Mutational analysis of a nanobody designed against a CFA20 domain-containing protein

The target was a CFA20 domain-containing protein from Entelegynae, possibly a single domain of it, with the sequence: MSSLFRNQLQTGCITILCGSGLNPLDPWKVHCRGCVRRLIDEDVETLVYELTAAQFCTTYISLPRSPKSVIGIRLPFMTMVVKNMKMPFCFEFQILDDRGARRRFRASNCHSRTTVSPLLCHMPLALDEGWNKVQIDLASSQQERVRISVRVHPAKVFANCRMRRIFFSDRWYKEDELPNSYRLKKPTRKTRSRLAEDY

The starting nanobody, numbered sequentially rather than by an antibody scheme, was: EVQLVESGGGLVQAGESLRLSCAASGSIADADVVGWYRQPPGKQREGVAAIAKVGFLKYAESVKGRFAISKANAKNTVYLQMNSLRPEDTAVYYCKVARDYDRYWGQGTQVTVSS

This is the structural model for those sequences.
């Protein structure tokens, strides 16, 4: 099983999607039954990806492209810079914990509370109007029973959204600690989530 | 940090063409987006055309097919070619550079299109 980030130092920030990159979707698989477009967003005035569909499940991008590969990032924090399109939006990922168990998570703005089943943990996303930083703490503390070593196998971004950047980090960074290309000029609401402890 | 100076405005008759230029005091090659805005008399400023770092273009619906934005990175200059001008294109035209979270504006150049 190959790993996209096997040889990359697991410190600082690792970006898996950037709308202004050279060929940002090259490592991604695109399922485009709706629309996946690259465009200039009028609010942040930079290149972003827009995913739209009447039924969100029909349009998505997934990483890695190959089902025989894994992402292999071990950083404990994930940040998505995403625009609320006032429509259903969903994001999914899997993590491999330190005991080798796979745990699948779905975050969406269509759900008002966390639900947990053996196959999936569904977490609500509270998105404000406009652009948001969605921050997810993947790490477990030394006192927690479940330890998470983030080896994100597939990540799927569904419609409906505009996505500027998805990255992982070794800690939370203050806005002035990030490179300028990671920052947004418009006010951005931060939403932090923890993984459900009983999953 | 970046100064922008527009030129090329003036009075023209409907159907004629103008070419606006915007000279930047520094590099615009690394700008995320460079574009043109306009403020018609008594109205709010509106976007006209933009070009992103990798050459991606955006136009207001009202100017598609008539206006063309371009940039010359070696000259730090942005252009707006305006063809088939209409009286409703009358406005002060502004150049704007967006770089990361910084925004730079020019002082504007007047375009007046008479019928």
């Amino acid at each position: 099983m190959s790993s996209l980030f096997r040889n990359q130092l697991q410190t600082g920030c690792i970006t898996i999607l950037c709308g202004s990159g050279l060929n940002p979707l090259d490592p991604w698989k695109v399922h485009c039954r709706g629309c996946v477009r690259r465009l200039i967003d009028e609010d942040v005035e930079t290149l972003v990806y827009e995913l739209t569909a009447a039924q969100f499940c029909t349009t998505y991008i997934s990483l890695p492209r190959s089902p025989k590969s894994v992402i292999g990032i071990r950083l404990p924090f994930m940040t998505m810079v995403v625009k609320n399109m006032k429509m259903p939006f969903c994001f999914e990922f899997q993590i491999l914990d330190d005991r080798g168990a796979r745990r699948r998570f779905r975050a969406s703005n269509c759900h008002s509370r966390t639900t947990v089943s053996p196959l999936l943990c569904h977490m609500p996303l509270a998105l404000d109007e406009g652009w948001n930083k969605v921050q997810i703490d993947l790490a477990s503390s030394q006192q927690e029973r479940v330890r998470i070593s983030v080896r994100v196998h597939p990540a799927k971004v569904f419609a409906n959204c505009r996505m500027r950047r998805i990255f992982f980090s070794d800690r939370w960074y203050k806005e002035d600690e990030l490179p300028n290309s990671y920052r947004l000029k418009k006010p951005t609401r931060k939403t932090r989530s923890r993984l459900a402890e009983d999953y | 940090e970046v100064q922008l100076v527009e030129s090329g405005g003036g009075l023209v008759q409907a159907g004629e063409s103008l070419r606006l230029s915007c000279a930047a005091s520094g590099s615009i090659a690394d700008a995320d987006v460079v574009g043109w805005y306009r403020q018609p008399p008594g109205k709010q400023r509106e976007g006209v055309a933009a070009i992103a770092k990798v050459g991606f273009l955006k136009y207001a619906e009202s100017v598609k097919g008539r206006f063309a934005i371009s940039k010359a990175n070696a000259k730090n200059t942005v252009y707006l070619q305006m063809n088939s001008l209409r009286p409703e294109d009358t406005a002060v035209y502004y150049c704007k550079v967006a770089r990361d979270y910084d925004r730079y504006w020019g002082q504007g150049t007047q375009v007046t299109v008479s019928s």

All structures and binding effects described here were computed, and none was measured.

Relative to the starting design, Lys58Arg in CDR2 together with Asp102Arg in CDR3 greatly weakened the predicted association. Lys58 had formed a salt bridge with target Glu42, lain against Ile40 and hydrogen-bonded to its backbone, whereas Asp102 had no consistent partner. The variant could not be placed reliably on the target. Arginine preserved the charge at 58 but reversed it at 102, and the two effects could not be separated.

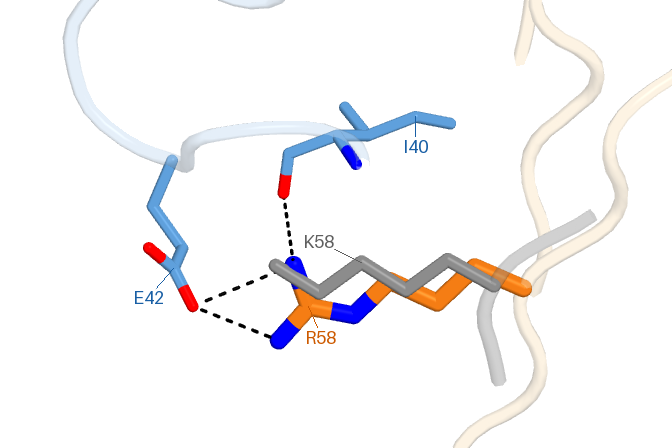
Lys58Arg beside target Ile40 and Glu42, with the old side chain in gray, the new in orange and target residues in blue. These views use one predicted model apiece and draw its polar contacts as dashes; the text counts only contacts that most of the models share.

Asp100Asn, in CDR3, rendered the starting design much less sticky in the prediction. Asp100 had rested against target Asn180 and Ser181. Asparagine kept nearly the same shape while removing the charge, yet no dependable complex emerged, a result those contacts did not explain.

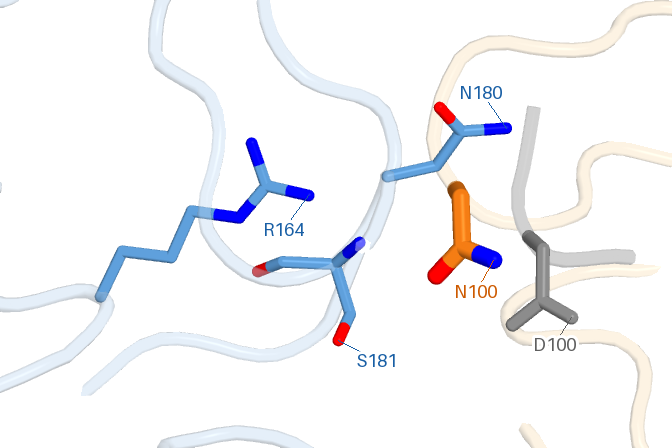
Asp100Asn with target Arg164, Asn180 and Ser181.

The predicted outcome of Lys58Ile with Asp100Glu was a large loss of binding, with no well-defined complex. Isoleucine could not reproduce the lysine's polar bonds to target Glu42 and Ile40, while glutamate lengthened the side chain facing Asn180 and Ser181. Either could have been responsible, and the starting design remained the parent sequence.

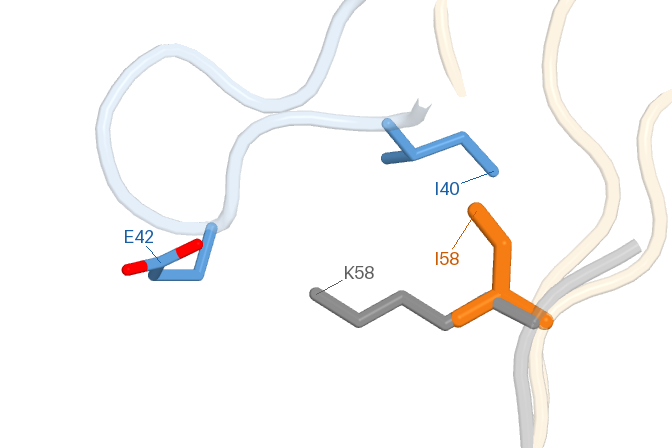
Lys58Ile overlaid on the parent pose, with target Ile40 and Glu42.

Ala98Ser, in CDR3, appeared to help binding in the model. Alanine had only grazed target Glu45, whereas serine hydrogen-bonded to it, a small hydroxyl apparently suiting a carboxylate already paired with binder Lys96 and Arg103. Binder Tyr37 lost its own bond to Glu45, and Arg103 its packing on target Lys185. In exchange, binder Val54 reached target Leu22, Tyr101 bonded to the backbone of Arg183, and Asp102 formed a salt bridge with Lys185. This variant became the parent sequence.

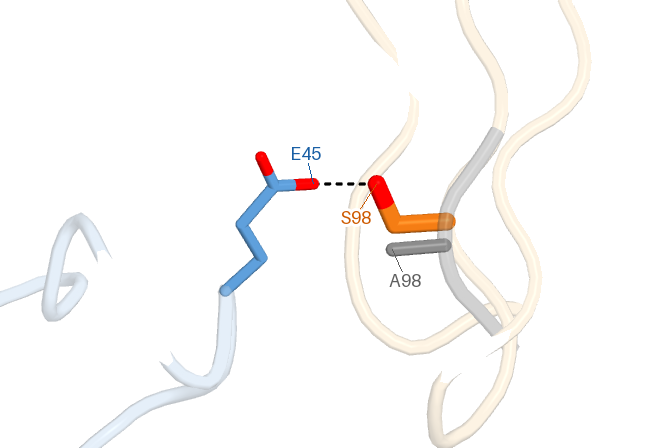
Ala98Ser with target Glu45.

The variant combining Val34Leu in CDR1 with the reversion Ser98Ala lost predicted affinity relative to its parent. Neither residue at 34 engaged the target consistently. Alanine gave up the hydrogen bond to target Glu45, which binder Tyr37 regained, and the contacts of Val54 with target Leu22 and Asp102 with Lys185 disappeared. This mirror image of the preceding variant pointed to the serine, although an indirect effect of Leu34 was not excluded.

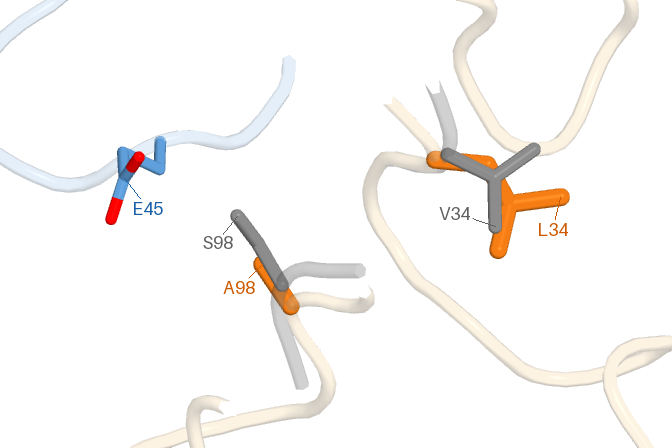
Ser98Ala and Val34Leu, with target Glu45.

Compared with the parent sequence, Lys53Arg in CDR2 with Tyr101Phe in CDR3 greatly strengthened the predicted association. Lys53 had scarcely reached target Ser20 and Leu47, whereas arginine settled against Ser20. Tyr101 had lain along the target loop from Arg183 to Lys185, hydrogen-bonding to its backbone. Phenylalanine lost those bonds but extended the packing to Asn180, Lys186 and Pro187, and binder Asp102 moved its salt bridge from Lys185 to Lys186. Though basic, this loop offers considerable hydrocarbon surface, which plausibly suited a nonpolar ring. The gain could not be divided between the mutations, and both were carried forward.

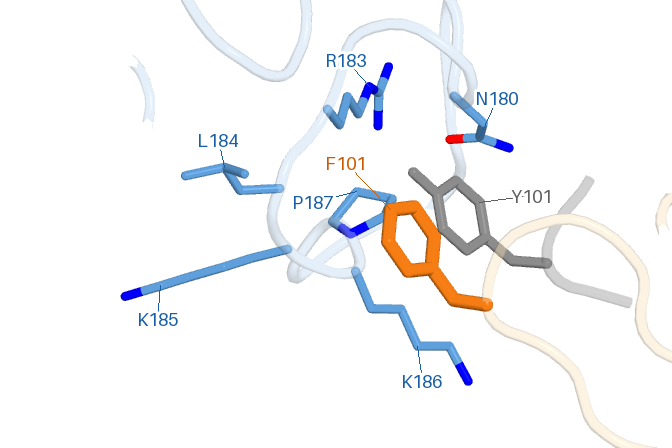
Tyr101Phe with target Asn180 and the stretch from Arg183 to Pro187.

Arg53Tyr with Arg103Tyr made the binder far less sticky in the model, leaving its position on the target uncertain. Arg53 had touched target Ser20, while Arg103, in CDR3, had packed against Glu45, formed a salt bridge with it and hydrogen-bonded to the backbone of Val44. Losing that ion pair was a plausible cause, but the substitution at 53 could also have contributed.

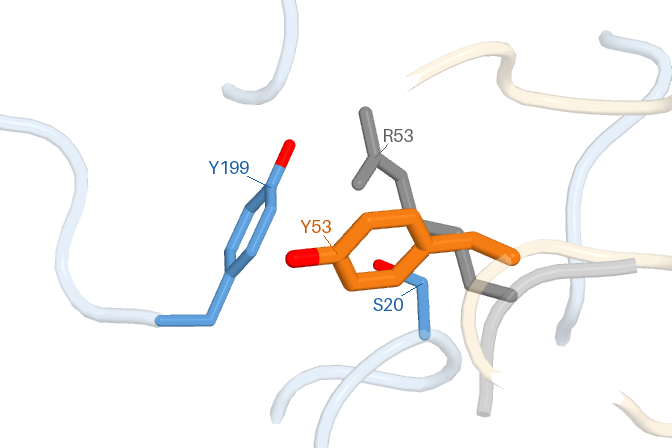
Arg53Tyr overlaid on the parent pose, with target Ser20 and Tyr199.

Phe101Gln resulted in a large predicted loss of binding, and no credible complex was obtained. A flexible, polar amide presumably could not replace the broad ring that had covered target Asn180 and the loop from Arg183 to Pro187.

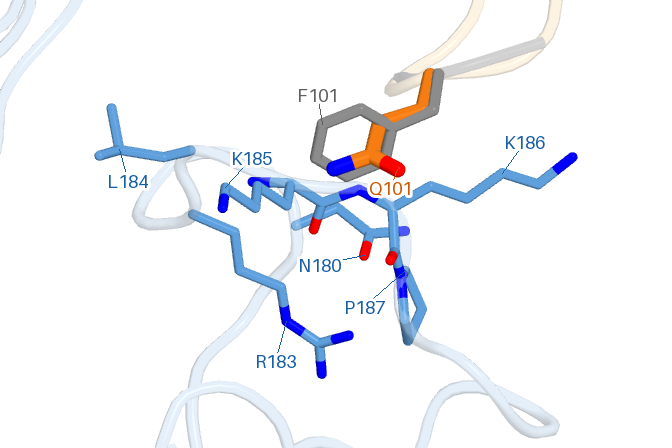
Phe101Gln overlaid on the parent pose, with target Asn180 and Arg183 to Pro187.

Arg103Thr seemed to hurt modelled binding severely, and the nanobody found no reliable placement. Threonine could not form a salt bridge with target Glu45 and was probably too short to reach the Val44 backbone. Made alone, this mutation showed that replacing Arg103 was enough to disrupt the prediction.

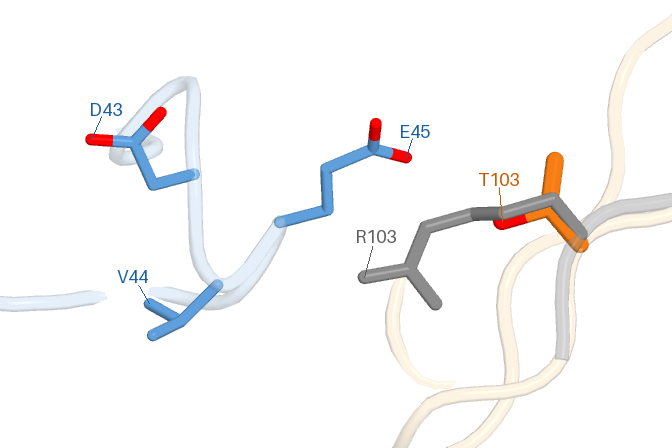
Arg103Thr overlaid on the parent pose, with target Asp43, Val44 and Glu45.

The variant carrying Asp32Glu in CDR1 and Arg103His lost much of its predicted affinity and gave no trustworthy complex. Asp32 had lain against target Thr46, and glutamate lengthened it without changing its charge. Histidine, shorter than arginine and mostly neutral, was likely a poor partner for target Glu45, though its effect was not isolated.

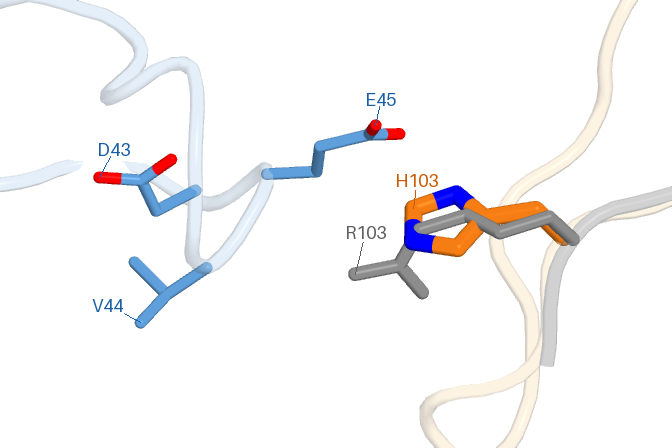
Arg103His overlaid on the parent pose, with target Asp43, Val44 and Glu45.

Against the same parent sequence, Arg103Leu sharply weakened the predicted association, again without a defined binding mode. Leucine offered hydrocarbon for packing but no side-chain donor for target Glu45 or the Val44 backbone. Together with the threonine result, this suggested that the site needed both reach and positive charge.

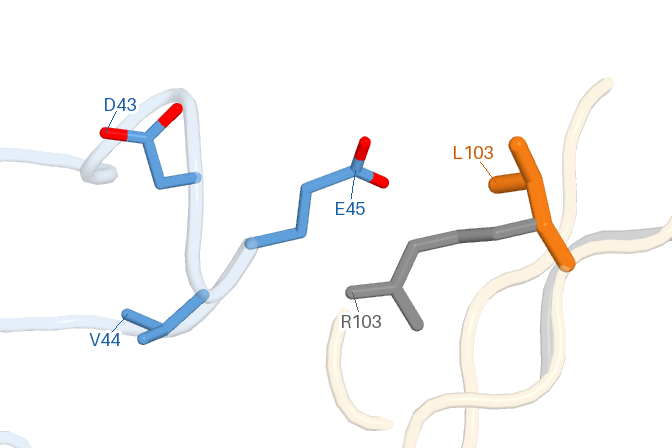
Arg103Leu overlaid on the parent pose, with target Asp43, Val44 and Glu45.

Asp100Asn, now made alongside Arg53, Ser98 and Phe101, rendered the binder stickier in the prediction. Aspartate had both touched and hydrogen-bonded to target Asn180, whereas asparagine kept only the packing. Elsewhere, binder Arg53 gained a hydrogen bond to target Tyr199. The local contacts did not explain the gain, and since the same mutation had been strongly unfavorable in the starting design, its effect apparently depended on the surrounding sequence. This variant became the parent sequence.

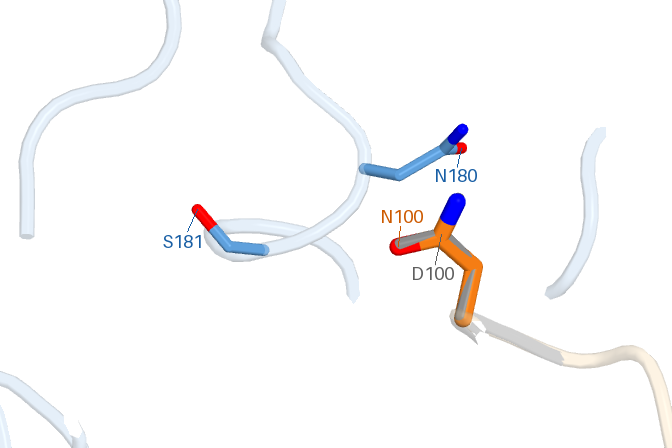
Asp100Asn with target Asn180 and Ser181.

The computed outcome of the reversion Phe101Tyr was a large loss of binding, with no dependable complex. Phenylalanine had packed along target Arg183 to Pro187, and an added hydroxyl may have been hard to accommodate in that arrangement. Tyrosine had bound this loop in earlier models, so the result supported phenylalanine in this background without showing that tyrosine could never fit.

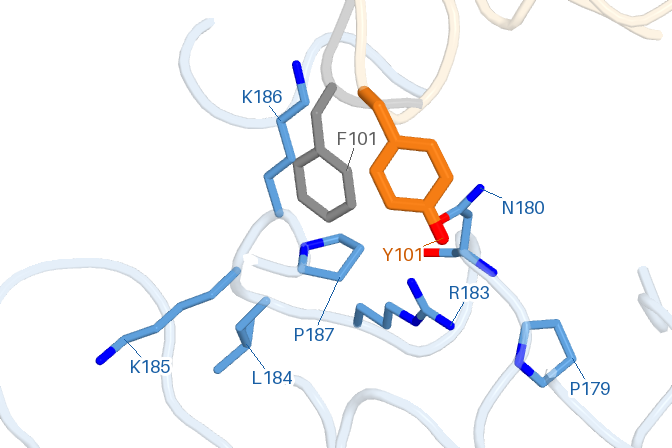
Phe101Tyr overlaid on the parent pose, with target Pro179, Asn180 and Arg183 to Pro187.

Asp102Phe appeared very harmful to modelled binding, and the interface could no longer be assigned with confidence. The aspartate had formed a salt bridge with target Lys186, which a bulky, uncharged ring could not maintain. An acid seemed better matched to this basic loop, consistent with the earlier loss in the double variant containing Asp102Arg.

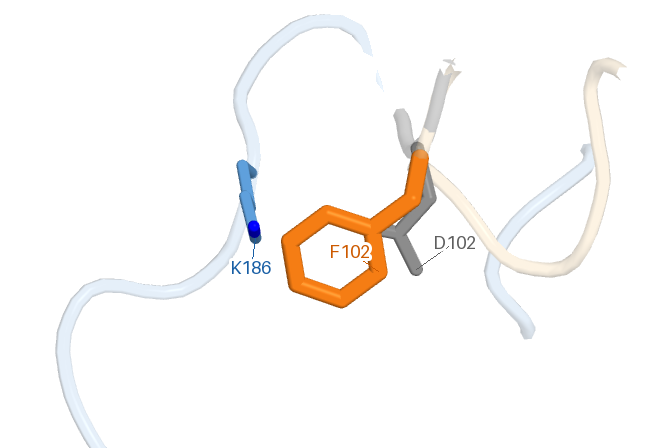
Asp102Phe overlaid on the parent pose, with target Lys186.

The Arg53Tyr variant, this time with no accompanying mutation, was predicted to lose much of its affinity and had no well-supported placement. In the parent sequence, Arg53 lay against target Tyr199 and hydrogen-bonded to it. Tyrosine can in principle do both, but its rigid ring may have lacked the reach and adaptability of arginine.

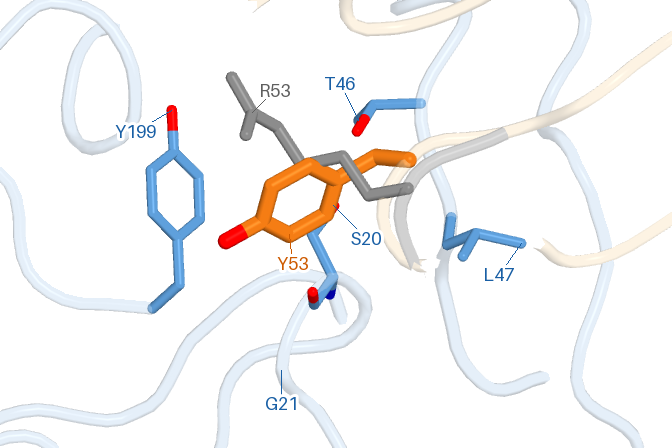
Arg53Tyr overlaid on the parent pose, with target Ser20, Gly21, Thr46, Leu47 and Tyr199.

Relative to the parent sequence, Phe56Met in CDR2 with Ser98Arg greatly weakened the predicted association, leaving no convincing complex. Phe56 had covered target Arg38, Leu39, Ile40 and Leu47, a largely hydrophobic strand surface that methionine might fill less well. Arginine at 98 complemented target Glu45 in charge but may have crowded binder Lys96 and Arg103. Neither explanation was tested separately.

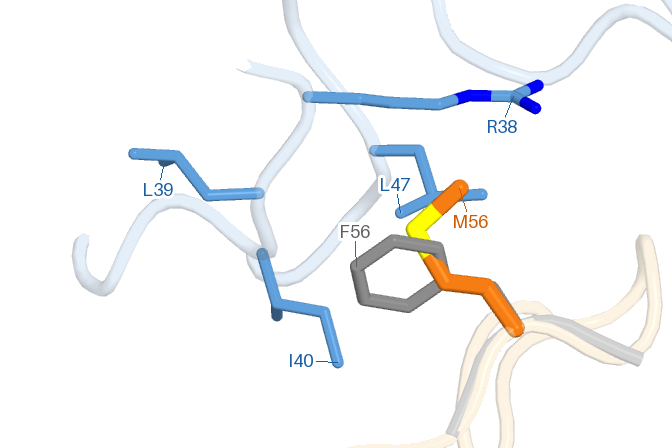
Phe56Met overlaid on the parent pose, with target Arg38, Leu39, Ile40 and Leu47.

Arg53Trp left the binder much less sticky in the prediction, with its placement unresolved. The indole replaced the flexible, charged side chain that had bonded to target Tyr199. As with tyrosine, aromatic bulk seemed a poor substitute, although shape and charge could not be distinguished as causes.

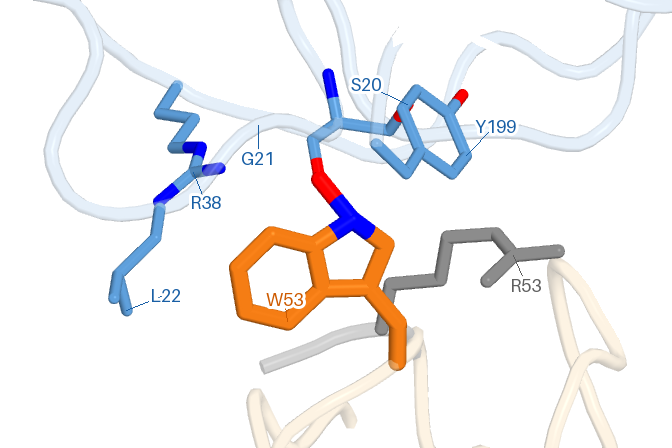
Arg53Trp with target Ser20, Gly21, Leu22, Arg38 and Tyr199.

Ser98Asp produced a large predicted loss of binding and no reliable complex. Serine had hydrogen-bonded to target Glu45, whereas aspartate would have set one carboxylate beside another. Repulsion together with the missing donor was the likely cause, and the parent sequence was retained.

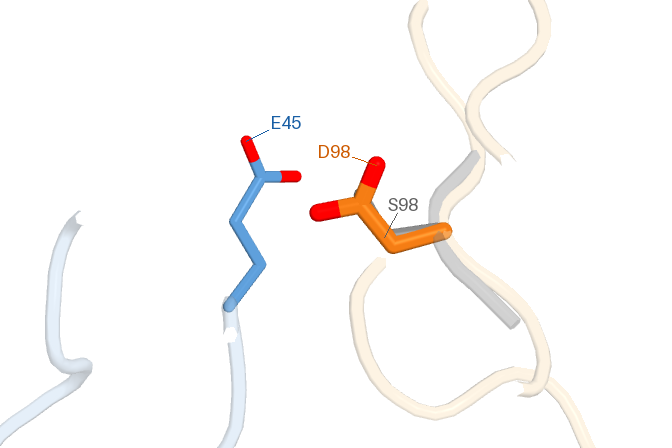
Ser98Asp overlaid on the parent pose, with target Glu45.

The best design carried Lys53Arg, Ala98Ser, Asp100Asn and Tyr101Phe. It was predicted to bind far better than the starting nanobody, through a confidently modelled interface, and its sequence was: EVQLVESGGGLVQAGESLRLSCAASGSIADADVVGWYRQPPGKQREGVAAIARVGFLKYAESVKGRFAISKANAKNTVYLQMNSLRPEDTAVYYCKVSRNFDRYWGQGTQVTVSS

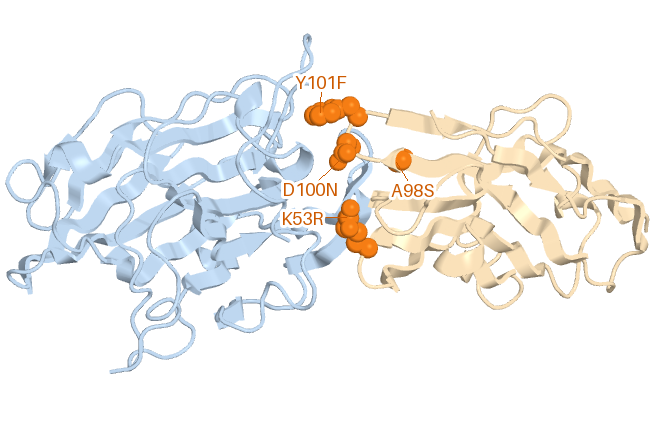
The final complex, with the target in pale blue, the binder in pale orange and side chains differing from the start as orange spheres.

Overall, the predictions favored a binder that surrounded target Glu45 with complementary groups: positive charges from Lys96 and Arg103, and a small hydroxyl from Ser98. Along the target loop from Arg183 to Pro187, they favored a nonpolar aromatic ring at binder position 101, followed by an acid at 102 to pair with Lys186. Binder Arg53 supplied a long, flexible donor for target Tyr199, while Asn100 was preferred against Asn180 only in the improved background. Binder Val33, Ala52, Val54, Phe56 and Lys58 completed the interface by packing on the largely hydrophobic surface around target Leu22, Ile40 and Leu47, although none was varied alone.

The predictions disfavored uncharged replacements for binder Arg103, an acid at 98, aromatic residues at 53 and loss of the acid at 102. They also disfavored polar groups at 101, including, in the final background, even the hydroxyl of tyrosine.